User: The target is sulfurtransferase complex subunit TusD from Pseudomonadota: MIYSLLVMSPPASGSSAATAARFAQALIEAGHSIRRVFFLDEGVTCASSLAVFPQDESSGLQAWVDLAERHGVDLVLCVSSALRYGMLDNTEAERHERPCASIHPRFTISGLGQLVDATATSDRLVTFGG

The starting antibody Fv, numbered sequentially along each chain: VH: QVQLQESGPGLVKPSETLSLTCTVSGFSRRNDFWHWVRQAPGKGLEWLGVILLFSYKMYNTPFTSRLTISVDTSKNQFSLKLSSVTAADTAVYYCARTGTYGLDHWGQGTLVTVSS VL: EIVLTQSPDFQSVTPKEKVTITCRASQSVSSDLHWYQQKPDQSPKLLIKHASELASGIPSRFSGSGSGTDFTLTINSLEAEDAATYYCQQDYLDPETFGQGTKLEIK

Backbone model:
Amino acid sequence: MIYSLLVMSPPASGSSAATAARFAQALIEAGHSIRRVFFLDEGVTCASSLAVFPQDESSGLQAWVDLAERHGVDLVLCVSSALRYGMLDNTEAERHERPCASIHPRFTISGLGQLVDATATSDRLVTFGG
Amino acid sequence: QVQLQESGPGLVKPSETLSLTCTVSGFSRRNDFWHWVRQAPGKGLEWLGVILLFSYKMYNTPFTSRLTISVDTSKNQFSLKLSSVTAADTAVYYCARTGTYGLDHWGQGTLVTVSS
Amino acid sequence: EIVLTQSPDFQSVTPKEKVTITCRASQSVSSDLHWYQQKPDQSPKLLIKHASELASGIPSRFSGSGSGTDFTLTINSLEAEDAATYYCQQDYLDPETFGQGTKLEIK
Repeated sequence: MIYSLLVMSPPASGSSAATAARFAQALIEAGHSIRRVFFLDEGVTCASSLAVFPQDESSGLQAWVDLAERHGVDLVLCVSSALRYGMLDNTEAERHERPCASIHPRFTISGLGQLVDATATSDRLVTFGG
Repeated sequence: QVQLQESGPGLVKPSETLSLTCTVSGFSRRNDFWHWVRQAPGKGLEWLGVILLFSYKMYNTPFTSRLTISVDTSKNQFSLKLSSVTAADTAVYYCARTGTYGLDHWGQGTLVTVSS
Repeated sequence: EIVLTQSPDFQSVTPKEKVTITCRASQSVSSDLHWYQQKPDQSPKLLIKHASELASGIPSRFSGSGSGTDFTLTINSLEAEDAATYYCQQDYLDPETFGQGTKLEIK
């Protein structure tokens, strides 16, 4: 089956973002594919390359990056959510006169059309958080 | 085939609440995006807001305090409420759907006039 | 908020001519730009989605191109039924916005 995920909860609070990353890994291990993971609202903070967590915690960033690099999973942040929460690529950082990008380069920033496309091209959409 | 039909009062008094319902028939899904758009007489199109997944909402900035979009899945309907209306809210109101890209289905539109 | 500026505002055209309408965004919208046709007293109709994809049921004389900030709608051989107002729309960044419209009339 082809899945897409919608992630709306941040890695810094609750367990929904961590659960989403584990679910994505389990889908791959079960022989399914992931068309897109779309990050919305506070979920966009999963992409932060600058967040610092205590040694006994993890943001889950490397898990998402591994999914993108090893399995070709498309990781997309909603542009308005990304801007609101300071999740910028080089282009948006320059446009808004910020010192640097704050997201890992395996994430891309795009509009809600990418979520619509994900639902139209997947067998299932699974939502985390909200 | 998805079909959209707006319904509600055509005349609303200033300071009251404009209330419209969009009835969806044909193919319909929780994954679609449901929009409200309006057009003042002789003017262009103005996006009001969208609801997706029956609960997540985004409103155009000037309307964030006055606008509510809601869904009744048992009736295949979504609704618009715009409070504290003035003559500036006189427009044709459209409901619309995004199923892939863009607003691919539109209702016929309903004129709402705000007048004493 | 992203402002979309269309050009021209109005054009009187002869049937069979090629017509070009432009839409410029105040900042990049990637390819998240769509074109609509609206005839008098009718709802808008989607013509071009995602910058260049022809919507279902739309004649092949319509085409779209562009990305980023500059987009073009082209009607290769205008027909009388194409007299309408044309709008571009972006859904890259909320709020979604429309251009001011381009009215085409037949000479």

Expert: All structures and binding effects discussed here are computed rather than measured.

User: Heavy Arg30, in CDR-H1, has no stable contact with the target. Characterise the binding outcome of heavy R30G.

Expert: Predicted binding is essentially unchanged, so the starting design remains the current lead. Glycine makes no stable contact either, although the light Asp94 backbone gains a hydrogen bond to target Ser80. The arginine appears dispensable.

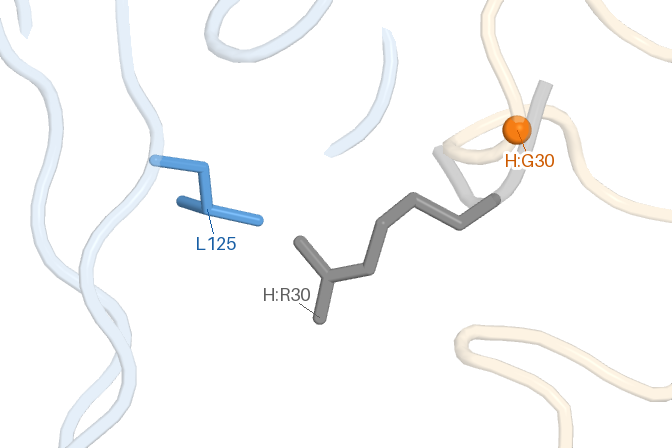
Heavy R30G is shown near target Leu125, with the old side chain gray, the new residue orange and the target blue. These views use one predicted model apiece and draw its polar contacts as dashes; a bond that most other predictions lack is treated as absent in the text.

User: Light Ser28 grazes target Arg95, and light Asp32 grazes target Ser110 and Gly111. Tag the CDR-L1 mutant light S28I/D32S as better, worse or a tie.

Expert: A predicted tie, so neither mutation is kept. Light Ile28 has no stable contact, and light Ser32 brushes target Gln114. The pose shifts, adding hydrogen bonds to target Ser81 and Gly113 while losing contacts with target Val79, Ser80 and Arg95. These changes may cancel out.

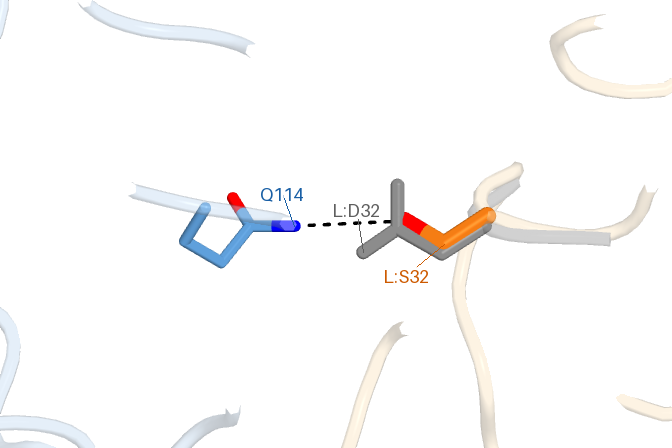
Light D32S is shown near target Gln114, with the old binder overlaid on the new pose.

User: Heavy Tyr56, in CDR-H2, rests against target Leu40 and Asp41. In CDR-H3, heavy Tyr101 lies against target Gly113 and Asp117, and heavy Thr100 skims that same helix. Would heavy Y56V/T100L/Y101K be a stronger or weaker candidate?

Expert: Much weaker, the predictions suggest, and no reliable pose emerges. Losing two aromatic rings plausibly removes important packing, but no single mutation can be blamed.

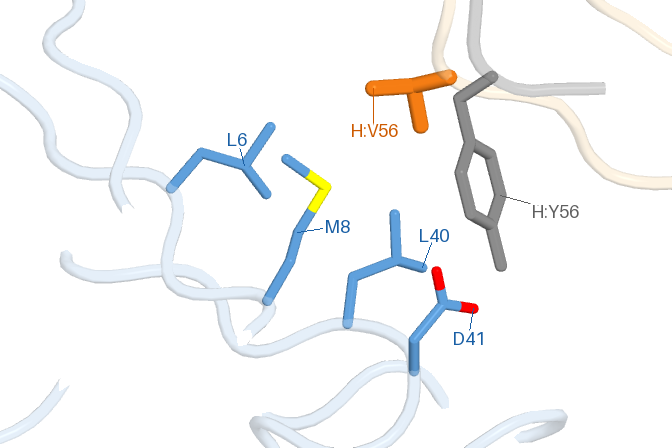
Heavy Y56V is shown with target Leu6, Met8, Leu40 and Asp41.

User: Heavy Thr100 skims target Gly113, Val116, Asp117 and Ala120. Characterise the outcome of heavy T100Q.

Expert: Modelled binding is about the same, and the mutation is not kept. The longer glutamine hydrogen-bonds to target Asp117 and meets target Ala120. Heavy Arg29 also reaches that alanine, and light Gln27 hydrogen-bonds to target Arg95. The added contacts do not explain the tie.

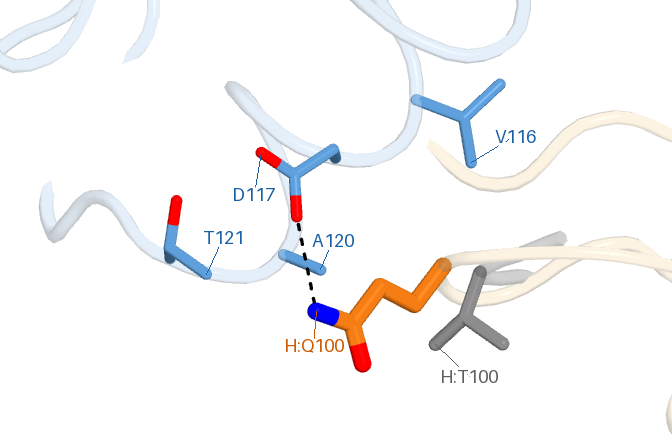
Heavy T100Q is shown with target Val116, Asp117, Ala120 and Thr121.

User: Heavy Y56R/Y101V replaces the tyrosines beside target Asp41 and Asp117, respectively. Better, worse or a tie?

Expert: Worse, by prediction. Heavy Arg56 forms a salt bridge with target Asp41 but loses target Leu40, while heavy Val101 keeps target Asp117 but loses target Gly113. The charge pair apparently cannot make up for the lost packing.

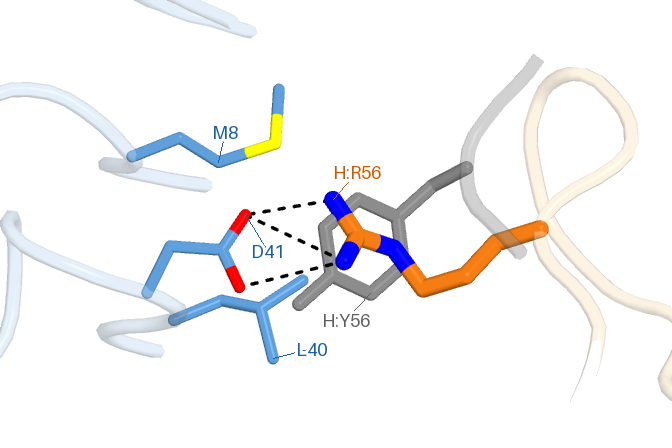
Heavy Y56R is shown with target Met8, Leu40 and Asp41.

User: Heavy Leu53 grazes target Leu6, heavy Tyr56 covers target Leu40 and Asp41, and light Asp94, in CDR-L3, hydrogen-bonds to target Ser80. Would heavy L53Y/Y56F with light D94Y be stronger or weaker?

Expert: It is predicted to be far weaker and cannot be placed reliably. Two added rings might crowd the interface, but their effects cannot be separated from the loss of the heavy Tyr56 hydroxyl.

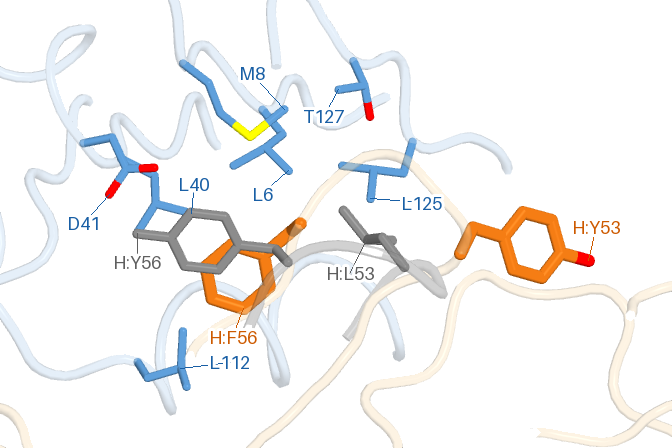
Heavy L53Y/Y56F is shown with target residues including Leu6, Leu40, Asp41 and Leu125.

User: Heavy Tyr101 meets target Gly113 and Asp117, while light Leu93 sits against target Val79 and Ser80. Characterise heavy Y101F with light L93S.

Expert: Computed binding is severely impaired, with no dependable pose. The cause could be the missing hydroxyl, the exchange of a hydrophobic leucine for a small polar serine, or both.

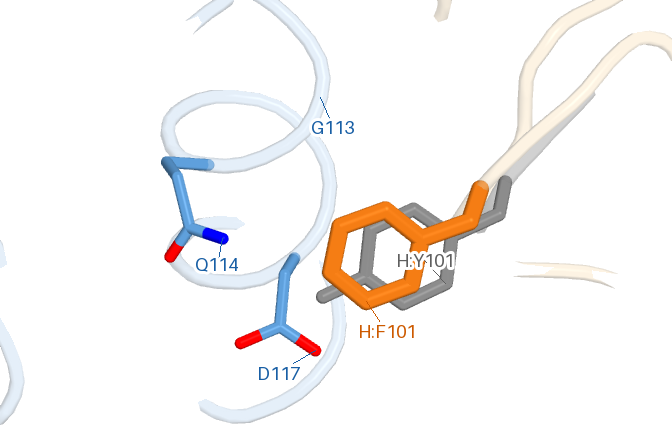
Heavy Y101F is shown with target Gly113, Gln114 and Asp117.

User: Heavy Leu53 only brushes target Leu6, as light Asp91 does target Gly111 and Leu112. How would you tag heavy L53I with light D91R?

Expert: Far worse in the predictions, again without a trustworthy pose. A long, positive arginine may fit poorly at the start of the target helix, though the isoleucine could also contribute.

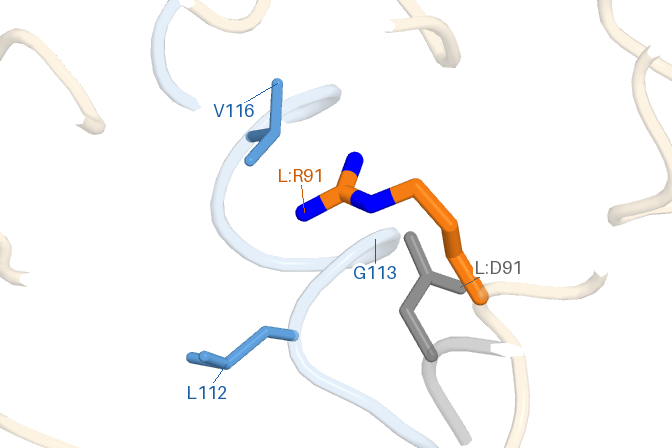
Light D91R is shown with target Leu112, Gly113 and Val116.

User: Heavy Leu52, in CDR-H2, just reaches target Leu115. Would heavy L52I be a stronger or weaker candidate?

Expert: Stronger, as modelled, and it becomes the current lead. Heavy Ile52 nestles against target Leu112, heavy Leu53 meets target Leu125, and the light Asp94 backbone hydrogen-bonds to target Ser80. Light Gln27 loses its packing with target Arg95. Branching closer to the backbone probably fits this leucine-rich surface better.

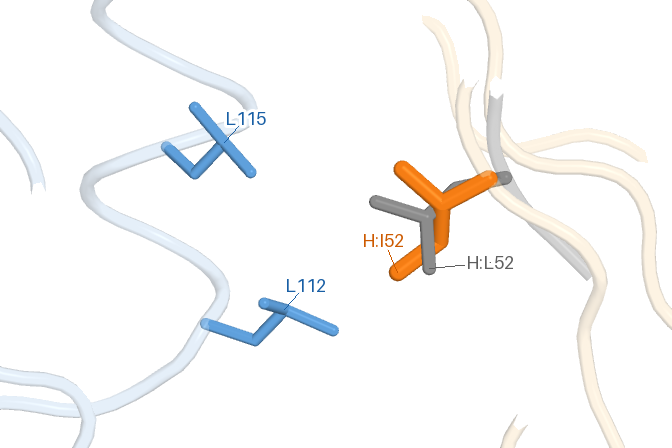
Heavy L52I is shown with target Leu112 and Leu115.

User: In the current lead, heavy Tyr101 both rests against and hydrogen-bonds to target Asp117. Characterise heavy Y101A.

Expert: Predicted binding is impaired. Alanine only grazes target Val116, and CDR-L3 loses contacts with target Ser80 and Gly111. The large side chain may help seat both chains.

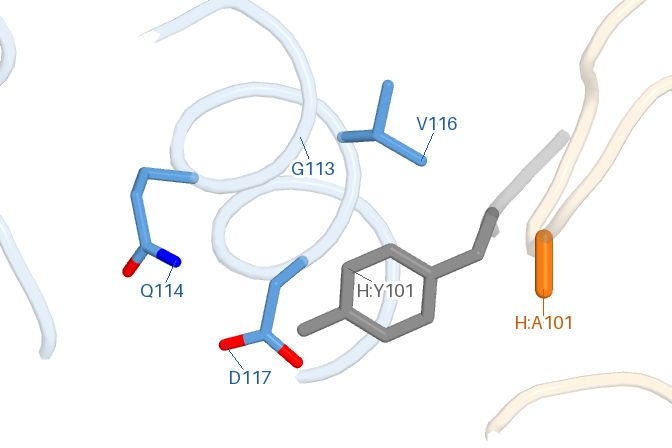
Heavy Y101A is shown with target Gly113, Gln114, Val116 and Asp117.

User: Heavy Phe33 covers target Leu112, Leu115 and Val116. Light Tyr92 meets target Val79, Ser110 and Gly111, and light Leu93 meets target Val79 and Ser80. Tag heavy F33M with light Y92T/L93Y.

Expert: Much worse, by computation. Heavy Met33 loses target Leu115, and light Thr92 makes only glancing contact. Light Tyr93 retains target Val79 and hydrogen-bonds to target Glu92, but other contacts with target Leu125 and Ser80 disappear. The original rings likely fill these surfaces better.

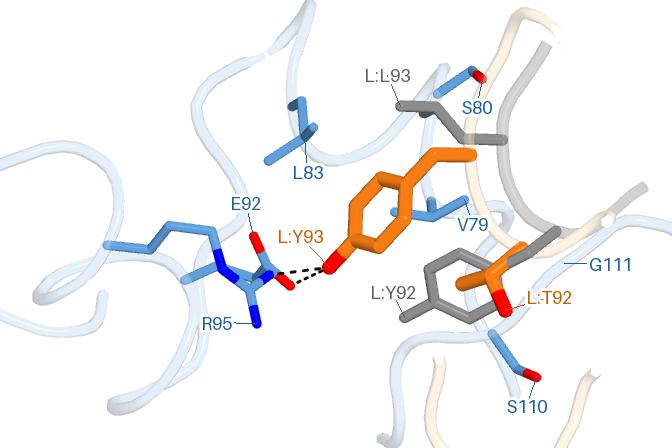
Light Y92T/L93Y is shown with target residues including Val79, Ser80, Glu92 and Gly111.

User: Heavy F33Y with light Y92R changes those same rings, beside target Leu115 and Val79, respectively. Stronger or weaker?

Expert: Far weaker is the prediction, and the pose is uncertain. A hydroxyl or a charge could be costly to bury against hydrophobic residues, but neither is tested alone.

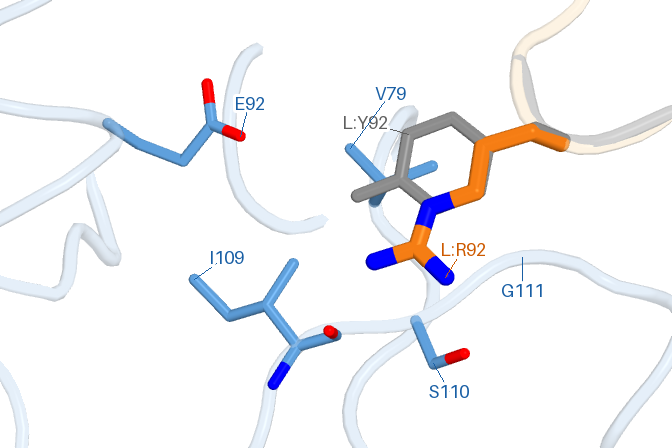
Light Y92R is overlaid on the earlier design's pose, with target Val79, Glu92, Ile109, Ser110 and Gly111.

User: Heavy Gly99, in CDR-H3, lightly touches target Val116 and Ala120. Characterise heavy G99E.

Expert: Expected binding is about the same, so the current lead stays. Glutamate makes the same faint contacts, suggesting that its side chain stays clear of the interface.

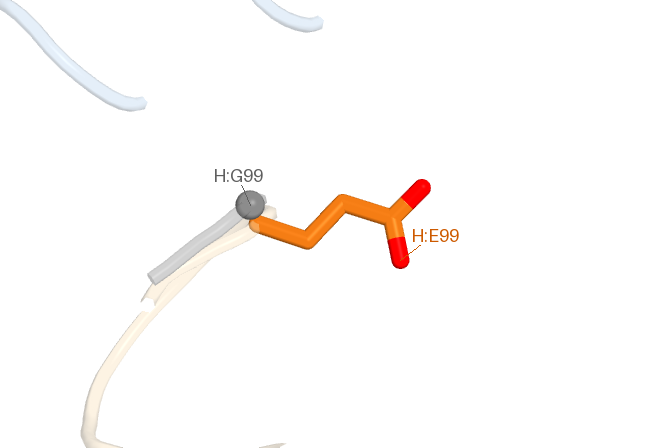
Heavy G99E is shown with no target residue close enough to draw.

User: Heavy Arg30 has no stable contact, light Leu93 meets target Val79 and Ser80, and light Asp94 hydrogen-bonds to that serine through both backbone and side chain. Tag heavy R30A with light L93I/D94Y.

Expert: Worse, as predicted. Heavy Ala30 stays disengaged, light Ile93 keeps only target Val79, and light Tyr94 keeps only the backbone bond. A looser hold on target Ser80 may outweigh a new contact between heavy Tyr56 and target Met8.

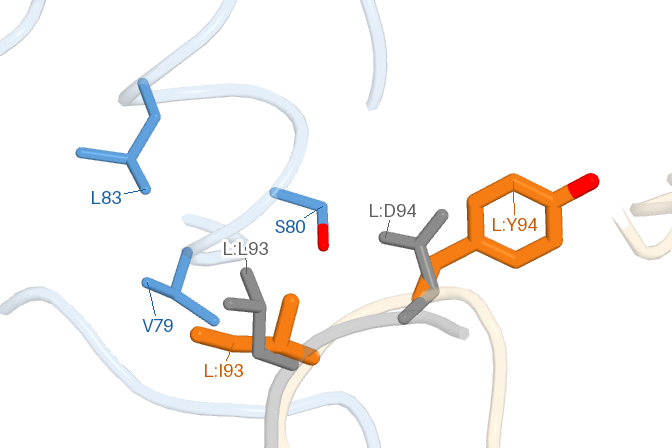
Light L93I/D94Y is shown with target Val79, Ser80 and Leu83.

User: Heavy Y56A removes the ring lying against target Leu40 and Asp41. Would this mutant be stronger or weaker?

Expert: Weaker, the modelling suggests. Alanine merely brushes target Met8 and Leu40. Heavy Met58 now reaches that leucine, but heavy Tyr101 loses its hold on target Asp117. A methyl group seems too small to cover this patch.

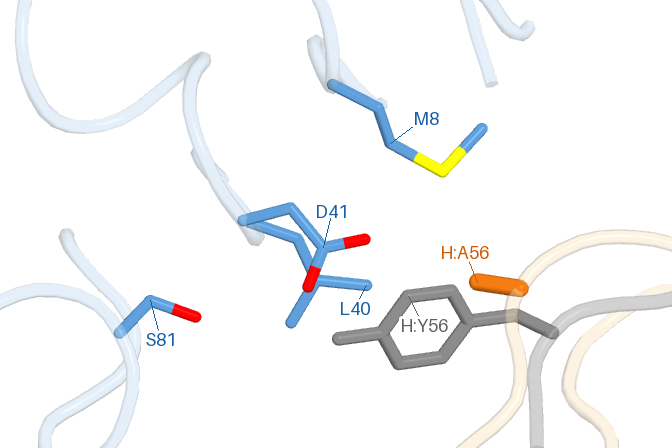
Heavy Y56A is shown with target Met8, Leu40, Asp41 and Ser81.

User: Heavy Met58 grazes target Leu112, heavy Gly99 skims target Val116 and Ala120, and light Ser28 brushes target Arg95. Characterise heavy M58I/G99E with light S28W.

Expert: Predicted binding improves, and all three mutations join the current lead. Light Trp28 lies against target Arg95, while both heavy replacements keep the same faint contacts. Light Asp94 trades its side-chain bond to target Ser80 for packing, and heavy Tyr101 loses its hydrogen bond to target Asp117. An indole pairs well with arginine and may explain the gain, but that mutation is not isolated.

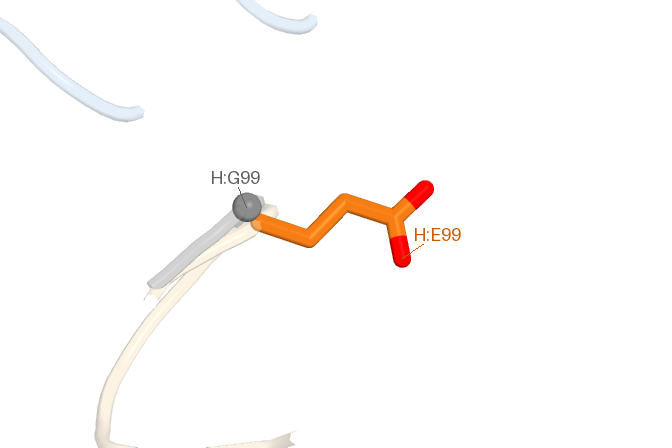
Heavy G99E is shown in this combination, with no target residue within drawing range.

User: Heavy Asp32 and Trp34, in CDR-H1, have no stable target contacts. Is heavy D32L/W34I better, worse or a tie?

Expert: Better, by prediction, and it becomes the current lead. Heavy Leu32 and Phe33 now both press against target Thr119, while heavy Ile34 has no stable contact. Leucine may extend the nonpolar surface and isoleucine may adjust the loop, so the credit belongs to the pair.

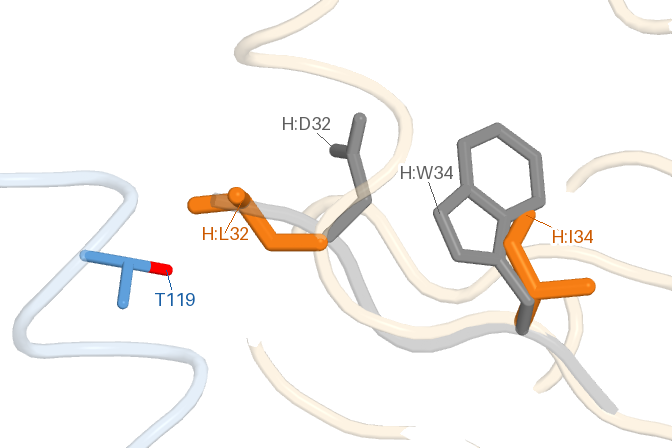
Heavy D32L/W34I is shown with target Thr119.

User: Which design is best overall?

Expert: The current lead, carrying heavy D32L/W34I/L52I/M58I/G99E and light S28W, is predicted to bind far better than the start, with a confidently modelled interface: VH: QVQLQESGPGLVKPSETLSLTCTVSGFSRRNLFIHWVRQAPGKGLEWLGVIILFSYKIYNTPFTSRLTISVDTSKNQFSLKLSSVTAADTAVYYCARTETYGLDHWGQGTLVTVSS VL: EIVLTQSPDFQSVTPKEKVTITCRASQWVSSDLHWYQQKPDQSPKLLIKHASELASGIPSRFSGSGSGTDFTLTINSLEAEDAATYYCQQDYLDPETFGQGTKLEIK

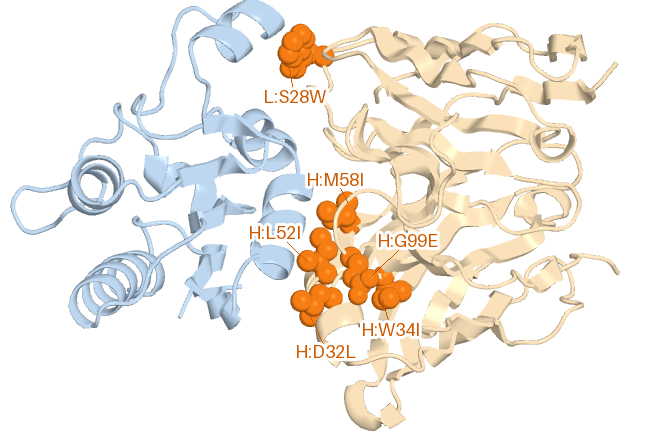
The final complex is shown with the target pale blue, the binder pale orange and the changed side chains as orange spheres.

User: What does this target want from a binder?

Expert: The predictions favor hydrophobic coverage of target Leu112, Leu115, Val116 and Thr119, supplied by heavy Leu32, Phe33, Ile52 and Thr98. Nearby, heavy Leu53 meets target Leu125, and heavy Arg29 hydrogen-bonds to the backbone of target Thr119 and Ser122.

Around that core they favor aromatic rings: heavy Tyr56 on target Met8, Leu40 and Asp41, heavy Tyr101 on target Gly113, light Tyr92 on target Val79, Ser110 and Gly111, and possibly light Trp28 on target Arg95. Light Leu93 and Asp94 hold target Ser80 through packing and a backbone hydrogen bond.

They disfavor shrinking heavy Tyr56 or Tyr101, as well as the combinations that replace heavy Phe33 or alter light positions 91 to 94. Close nonpolar fit appears more useful here than extra hydrogen bonds or salt bridges.